User: The target is the UPF0147 protein DRN81_01640 from Thermoproteota: METEEKFKEELDRARQILIKIIRDTSVPRNIRRAATDALAALNEEKRTPGVRASTAISYLNEIINDINMPFSTRSQILMCIGVLEQVKD

The starting binder is a nanobody: QVQLVESGGGLVQPGGSLRLSCAASGRGSLSTTMNWVRQPPGKGLEWVSGIFDYENVPTYADSVEGRFTIIRDNDKKMVYLQMTSLKTEDTAVYYCAKGVYIRGGYSGDYEGQGTQVTVSS

Here is the predicted structure of the unmutated complex.
């Protein structure tokens, strides 16, 4: 409740972005898979919010330059990364 | 004391359907992420599907996507796996489990005895 609640807004916003990508079947499968891995990392209850965020960012960075990525999806991923970079513990 | 109980397995022919159930019993509860994992004969544990509490977002292993549907009911403390178009390769003991699956690793443990699914002609 205490320290983890401090980043609730950032984590929830990142989750919302990732879920939208995961549900968008026009997004290539490898990109949706990276978003799924990032979402799973954000939900790993045995880790601190900062570790969850940094792990999620690493998965998103792997595909950020994929040539098949739709323009709007790249913008969503960059926004998600920006939000998650604020999660430091 | 078993806190997650699987049921609904059985013997079916290829192409058939089954619905597995997972109940949290006693003081047991569902976690933020719930999963189905399976152990085929003579092989290690294989992750099948997961579902996040947040908006009940499902995820699937490539081998079952399009054939299996995971469903979560928090009010009843139940998780289901609707299986269709079953193949002999789906034969395994299926476990309901907590934890998360991330590329190459499953972090959770299973608690129940599982339910046997046998797909055979």
């Amino acid at each position: 409740m205490e320290t983890e609640e401090k980043f609730k807004e950032e984590l929830d916003r990142a989750r919302q972005i990732l879920i939208k990508i995961i549900r968008d079947t026009s997004v290539p499968r490898n990109i949706r898979r990276a978003a799924t891995d990032a979402l799973a990392a954000l939900n790993e209850e045995k880790r601190t919010p900062g570790v969850r965020a940094s792990t999620a960012i690493s998965y998103l960075n792997e595909i950020i330059n994929d040539i098949n990525m739709p323009f709007s999806t790249r913008s969503q991923i960059l926004m998600c990364i920006g939000v998650l970079e604020q999660v430091k513990d | 004391q078993v806190q997650l109980v699987e049921s609904g397995g059985g013997l079916v022919q290829p192409g058939g359907s089954l619905r597995l159930s997972c109940a949290a019993s006693g003081r047991g509860s569902l976690s933020t992420t719930m999963n189905w994992v399976r152990q085929p004969p003579g092989k290690g544990l294989e992750w099948v599907s997961g579902i996040f509490d947040y908006e009940n977002v499902p995820t699937y292993a490539d081998s079952v996507e399009g054939r299996f549907t995971i469903i979560r009911d928090n009010d009843k403390k139940m998780v289901y796996l609707q299986m269709t178009s079953l193949k002999t390769e789906d034969t395994a003991v299926y476990y309901c489990a907590k934890g998360v699956y991330i590329r190459g690793g499953y972090s959770g443990d299973y608690e129940g005895q599982g339910t046997q699914v046998t797909v055979s002609s």

Where do they meet?

Reply: The site is mostly helical. Target I19, L39 and A40 offer nonpolar surface, alongside basic R23 and acidic D37, E62, E44 and E45, the last two in a loop. Numbering runs sequentially along each chain, without an antibody scheme. The complexes are computed models, and every binding outcome is predicted from them rather than measured.

User: What does the binder edit Y101→G do?

Reply: Y101 only grazes target R33 and A40. Predicted binding is weaker than for the parent, meaning the best design so far, here the start. The variant has no reliable placement on the target. Glycine may loosen the loop that carries binder V100, I102 and R103.

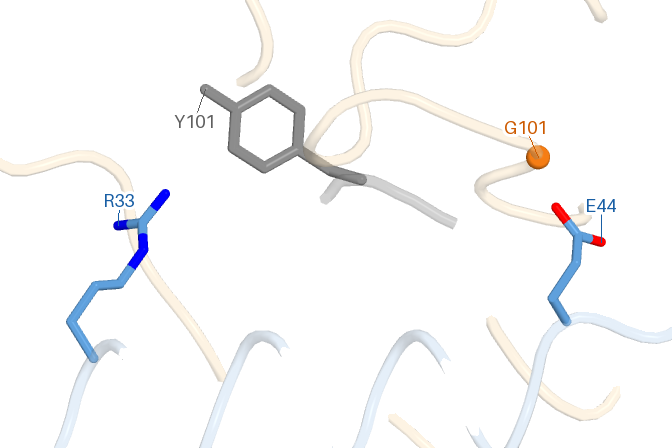
Y101→G overlaid on the parent's pose, with the old side chain gray, the new residue orange, and target R33 and E44 blue. Throughout, dashed lines are the polar contacts of just the one model drawn; a bond that most other predictions lack is treated as absent in the text.

User: And V100→L, next door?

Reply: V100 rests against target E44. Leucine gives weaker predicted binding and an uncertain pose. Both are nonpolar, so the longer side chain may simply fit less well.

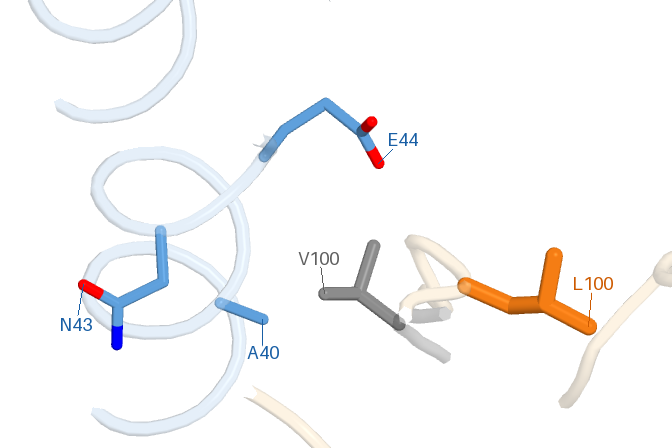
V100→L with target A40, N43 and E44.

User: What about F52→E?

Reply: F52 lies against target L39 and A40. Predicted binding weakens, and the model cannot place the variant with confidence. Putting a charge on this nonpolar patch probably costs favorable interactions with water while giving up the ring's packing.

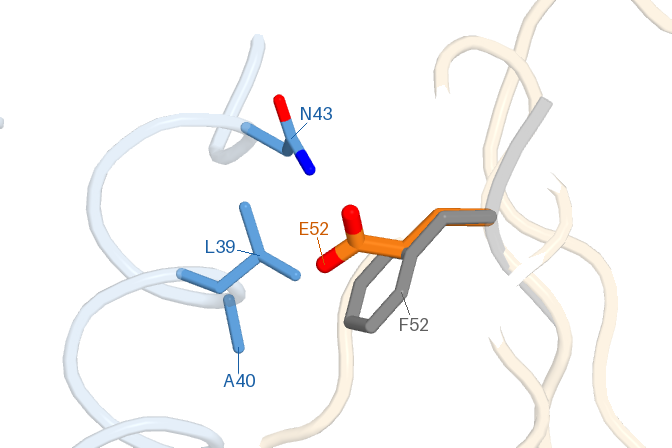
F52→E overlaid on the parent's pose, with target L39, A40 and N43.

User: How does R103→P fare?

Reply: R103 forms salt bridges with target D37 and E62 and leans on target Y59. With proline, predicted binding is weaker and no dependable pose emerges. Proline has neither the charge nor the reach for those acids, a likely cause, and it may also distort the loop.

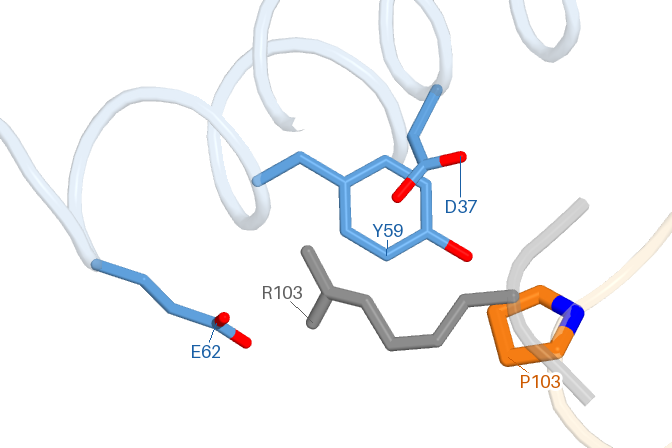
R103→P overlaid on the parent's pose, with target D37, Y59 and E62.

User: What happens with V100→I?

Reply: This trial again replaces the valine beside target E44. Predicted binding is weaker, with the new contacts unresolved. Isoleucine keeps valine's branching and adds just one carbon, which suggests there is little spare room.

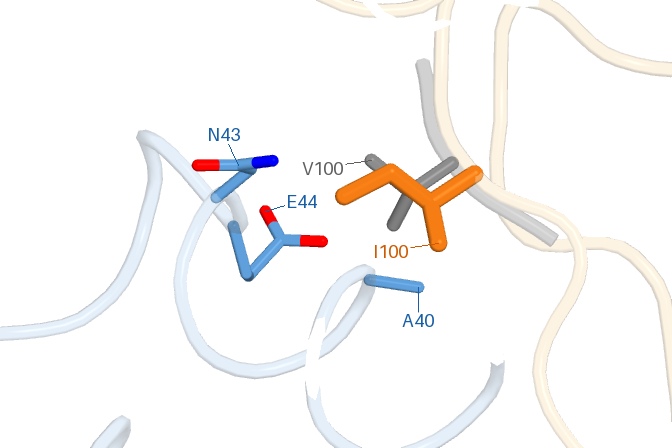
V100→I with target A40, N43 and E44.

User: And Y101→L?

Reply: The tyrosine makes only glancing contact with target R33 and A40. Leucine weakens predicted binding and leaves the pose in doubt. Such light contact does not explain why both glycine and leucine fall short; perhaps the ring supports the binder's own loop.

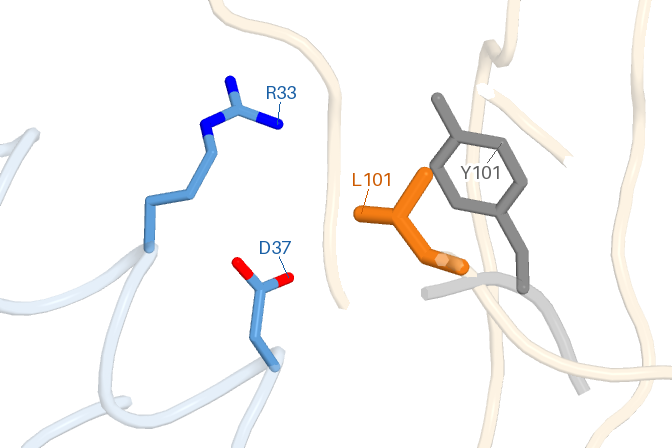
Y101→L with target R33 and D37.

User: What does F52→P do?

Reply: It removes the ring covering target L39 and A40. Predicted binding comes out weaker, without a trustworthy pose. Proline may disturb the backbone, but losing the broad nonpolar face could account for both this result and the glutamate one.

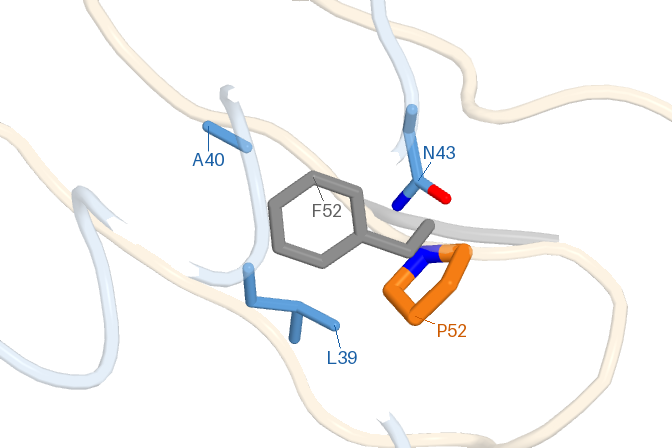
F52→P with target L39, A40 and N43.

User: How about R103→K?

Reply: The arginine spans target D37 and E62 while touching target Y59. Predicted binding is weaker with lysine, and its placement is uncertain. Positive charge alone seems insufficient. Arginine's flat, branched tip probably engages the acids in a way lysine's single amine cannot.

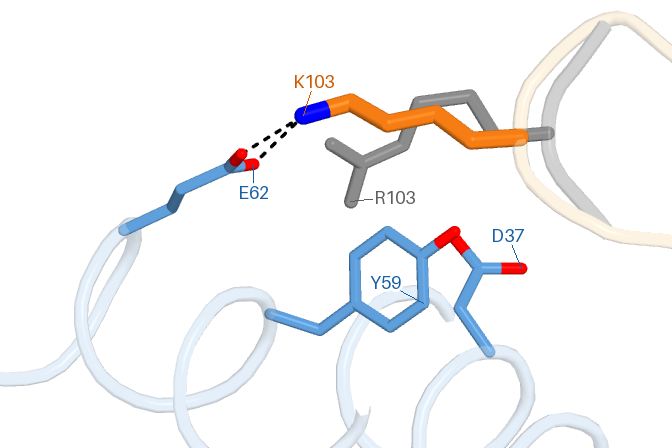
R103→K with target D37, Y59 and E62.

User: And Y54→S?

Reply: Y54 sits against target R15, Q16 and I19 and hydrogen-bonds to Q16. The edit yields weaker predicted binding and no settled pose. Serine keeps a hydroxyl but is probably too short to cover this stretch of helix.

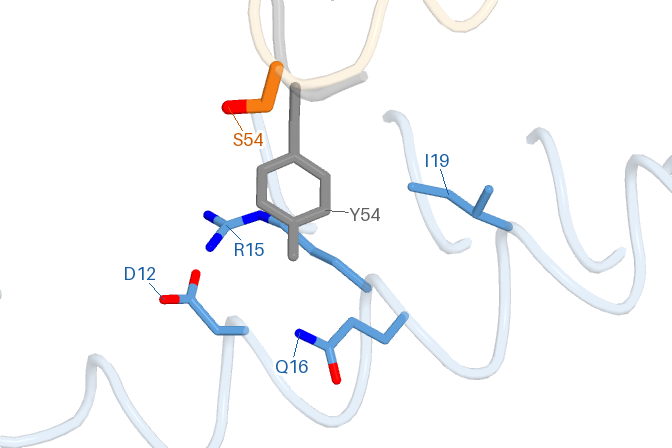
Y54→S overlaid on the parent's pose, with target D12, R15, Q16 and I19.

User: What comes of T32→G?

Reply: T32 hydrogen-bonds to target E45. Predicted binding is stronger, so this variant becomes the parent. G32 has no persistent target contact, so contacts do not explain the gain. Removing the side chain may ease crowding near the target loop or let the backbone adjust.

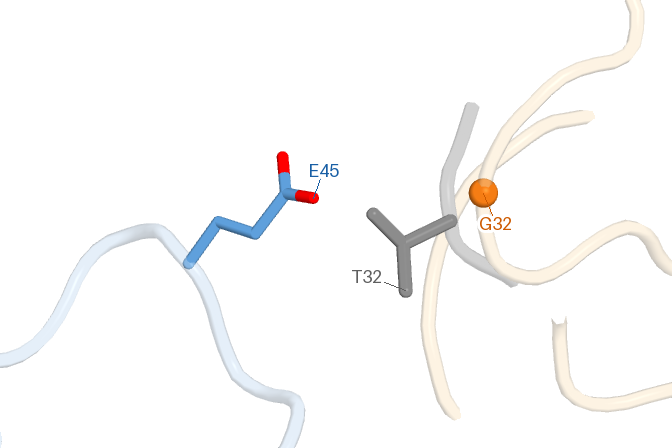
T32→G with target E45.

User: What about V57→F?

Reply: V57 touches target I19. Phenylalanine strengthens predicted binding and joins G32 in the parent. Its ring meets target I19, I22, R23 and L39, while binder E55 loses its packing against I19. The larger side chain seems to fill a mostly nonpolar patch whose edge valine only reaches.

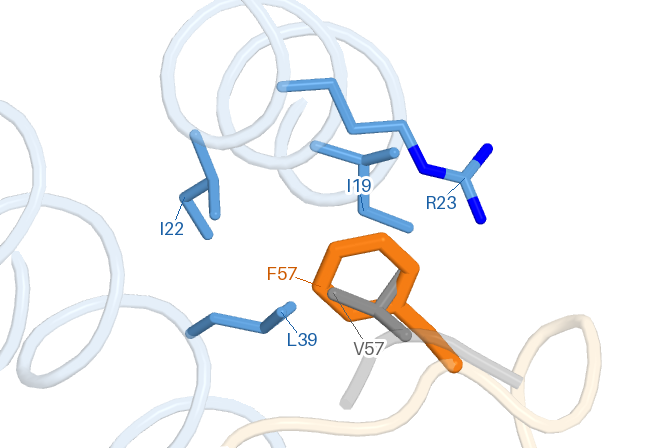
V57→F with target I19, I22, R23 and L39.

User: How does G32→V fare?

Reply: In the current parent, G32 just brushes target E45. Predicted binding is weaker with valine, so glycine stays. V32 presses against target N43 and E45 and makes a backbone hydrogen bond to E45. Like threonine, it adds contact without benefit, possibly because branching next to the backbone strains this loop.

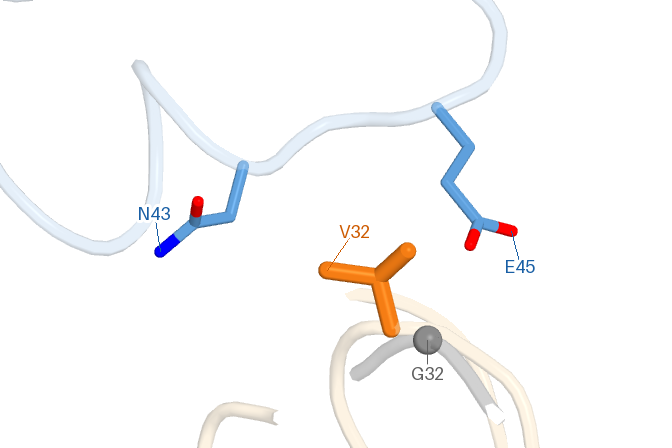
G32→V with target N43 and E45.

User: And F57→N?

Reply: F57 nestles among target I19, I22, R23 and L39. Predicted binding becomes far weaker, and the complex has no reliable arrangement. A small polar amide is probably a poor substitute for a ring among these hydrocarbon side chains.

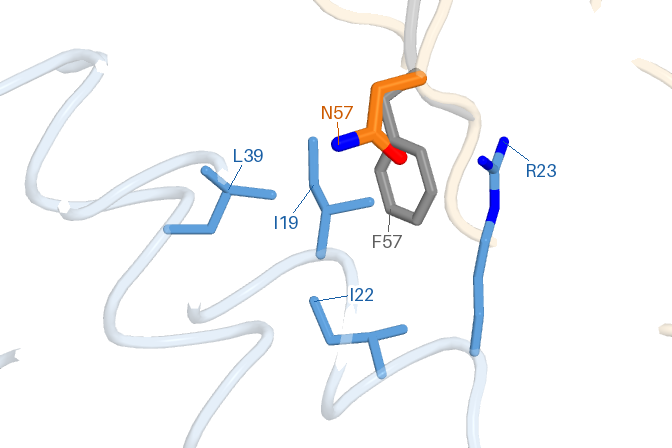
F57→N overlaid on the parent's pose, with target I19, I22, R23 and L39.

User: What does V100→H do?

Reply: In this parent, V100 contacts target A40, N43 and E44. The result is weaker predicted binding. Histidine keeps A40 and E44 but loses N43. Binder I102 also comes away from target A40 and A41, and binder Y54 stops packing against target Q16. As with leucine and isoleucine, extra bulk may shift the binder out of place.

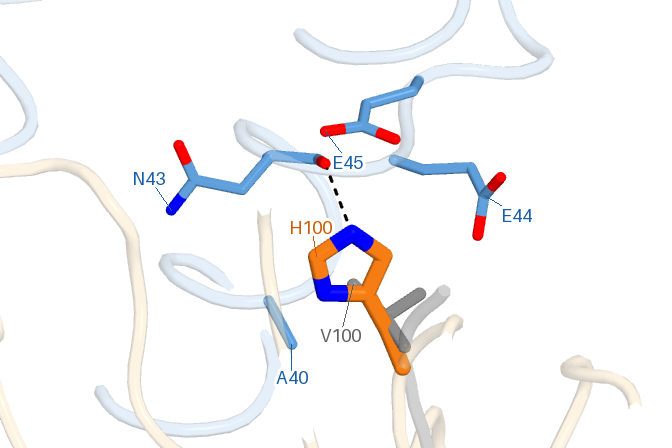
V100→H with target A40, N43, E44 and E45.

User: How about F57→S?

Reply: The parent's ring covers target I19, I22, R23 and L39. With serine, predicted binding is far weaker and the contacts cannot be assigned confidently. Like asparagine, serine likely leaves the nonpolar patch unfilled.

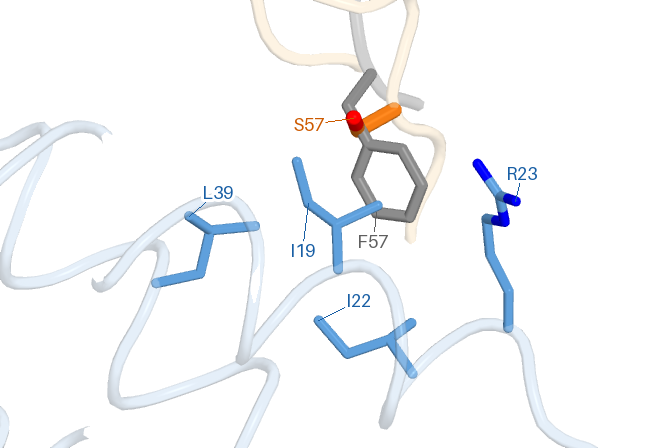
F57→S with target I19, I22, R23 and L39.

User: What happens with T33→D?

Reply: T33 lightly skims target N43 and E45. Aspartate makes predicted binding weaker. It packs against N43 and hydrogen-bonds to it, but binder F52 loses target N43 and binder V100 loses target E44. The new bond may come at the expense of that packing, and the nearby target glutamates may repel the added charge.

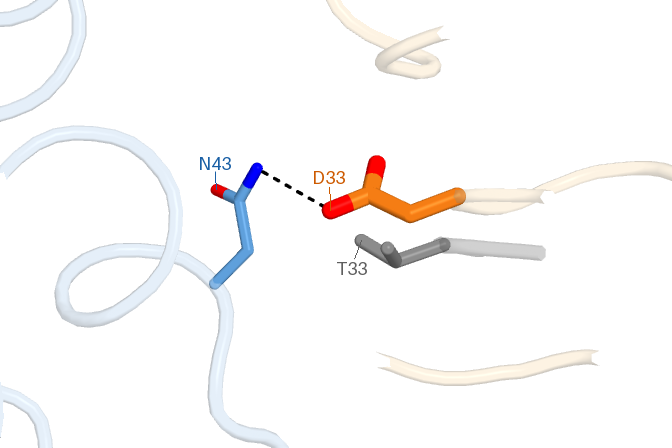
T33→D with target N43.

User: And F57→H?

Reply: This swaps the ring lying on target I19, I22, R23 and L39 for another kind. Far weaker predicted binding follows, with no convincing pose. Histidine is aromatic but smaller and more polar, so the patch appears to need hydrophobic bulk more than a ring as such.

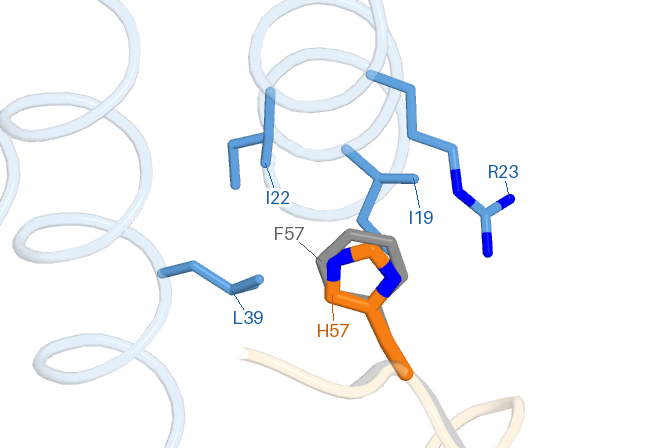
F57→H overlaid on the parent's pose, with target I19, I22, R23 and L39.

User: What about T59→Y on the binder?

Reply: Binder T59 rests on target T36. Predicted binding is far stronger, and the edit is kept. The tyrosine still rests on T36, while binder R103 gains packing against target D37 and binder Y54 loses its hydrogen bond to target Q16. The ring may cover T36 more fully and reseat the binder, though these contacts do not clearly explain so large a gain.

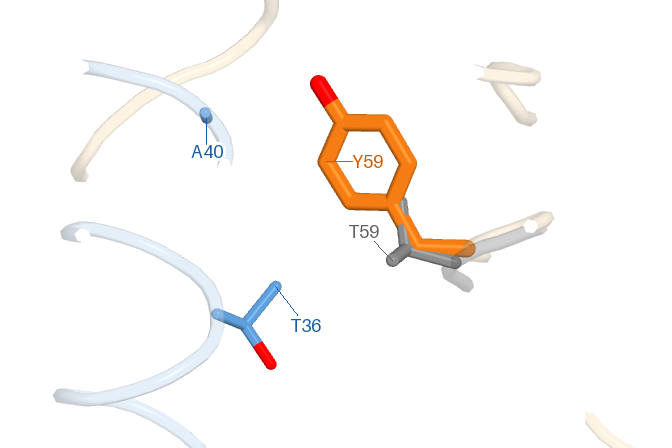
Binder T59→Y with target T36 and A40.

User: Which design ranks best overall?

Reply: The one carrying T32→G, V57→F and T59→Y: QVQLVESGGGLVQPGGSLRLSCAASGRGSLSGTMNWVRQPPGKGLEWVSGIFDYENFPYYADSVEGRFTIIRDNDKKMVYLQMTSLKTEDTAVYYCAKGVYIRGGYSGDYEGQGTQVTVSS

Its predicted binding is far stronger than the start's, and its interface is modeled with confidence.

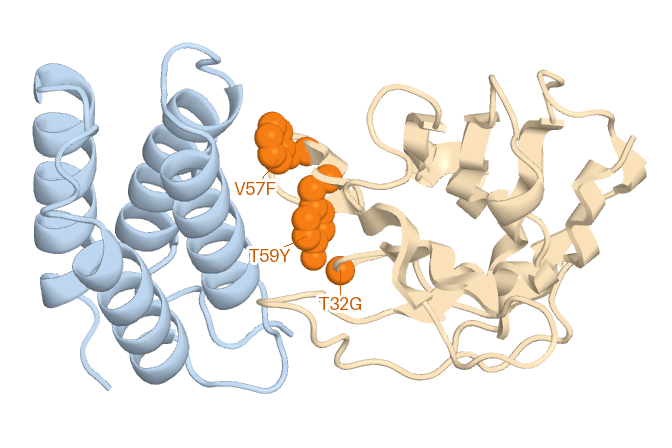
The whole final complex, with the target pale blue, the binder pale orange and the side chains that differ from the start as orange spheres.

User: What does this target want from a binder?

Reply: The predictions favor large aromatic side chains across the helices: binder F57 on target I19, I22, R23 and L39; binder F52 on target L39, A40 and N43; binder Y54 on target D12, R15 and I19; and binder Y59 on target T36.

They also favor arginine at binder 103 to pair with target D37 and E62, compact valine at 100, tyrosine at 101 and glycine at 32. Binder I102 lies against target D37, A40, A41 and Y59, and binder S107 hydrogen-bonds to target E44, though no trial varies either.

The predictions argue against small or polar replacements for the rings, especially at binder 57, and against lysine or proline at 103, extra bulk at 100, branched side chains at 32 and aspartate at 33. Negative charge near the target's acidic loop deserves caution in general: binder D53 remains close to target E45, a possible repulsion that is untested.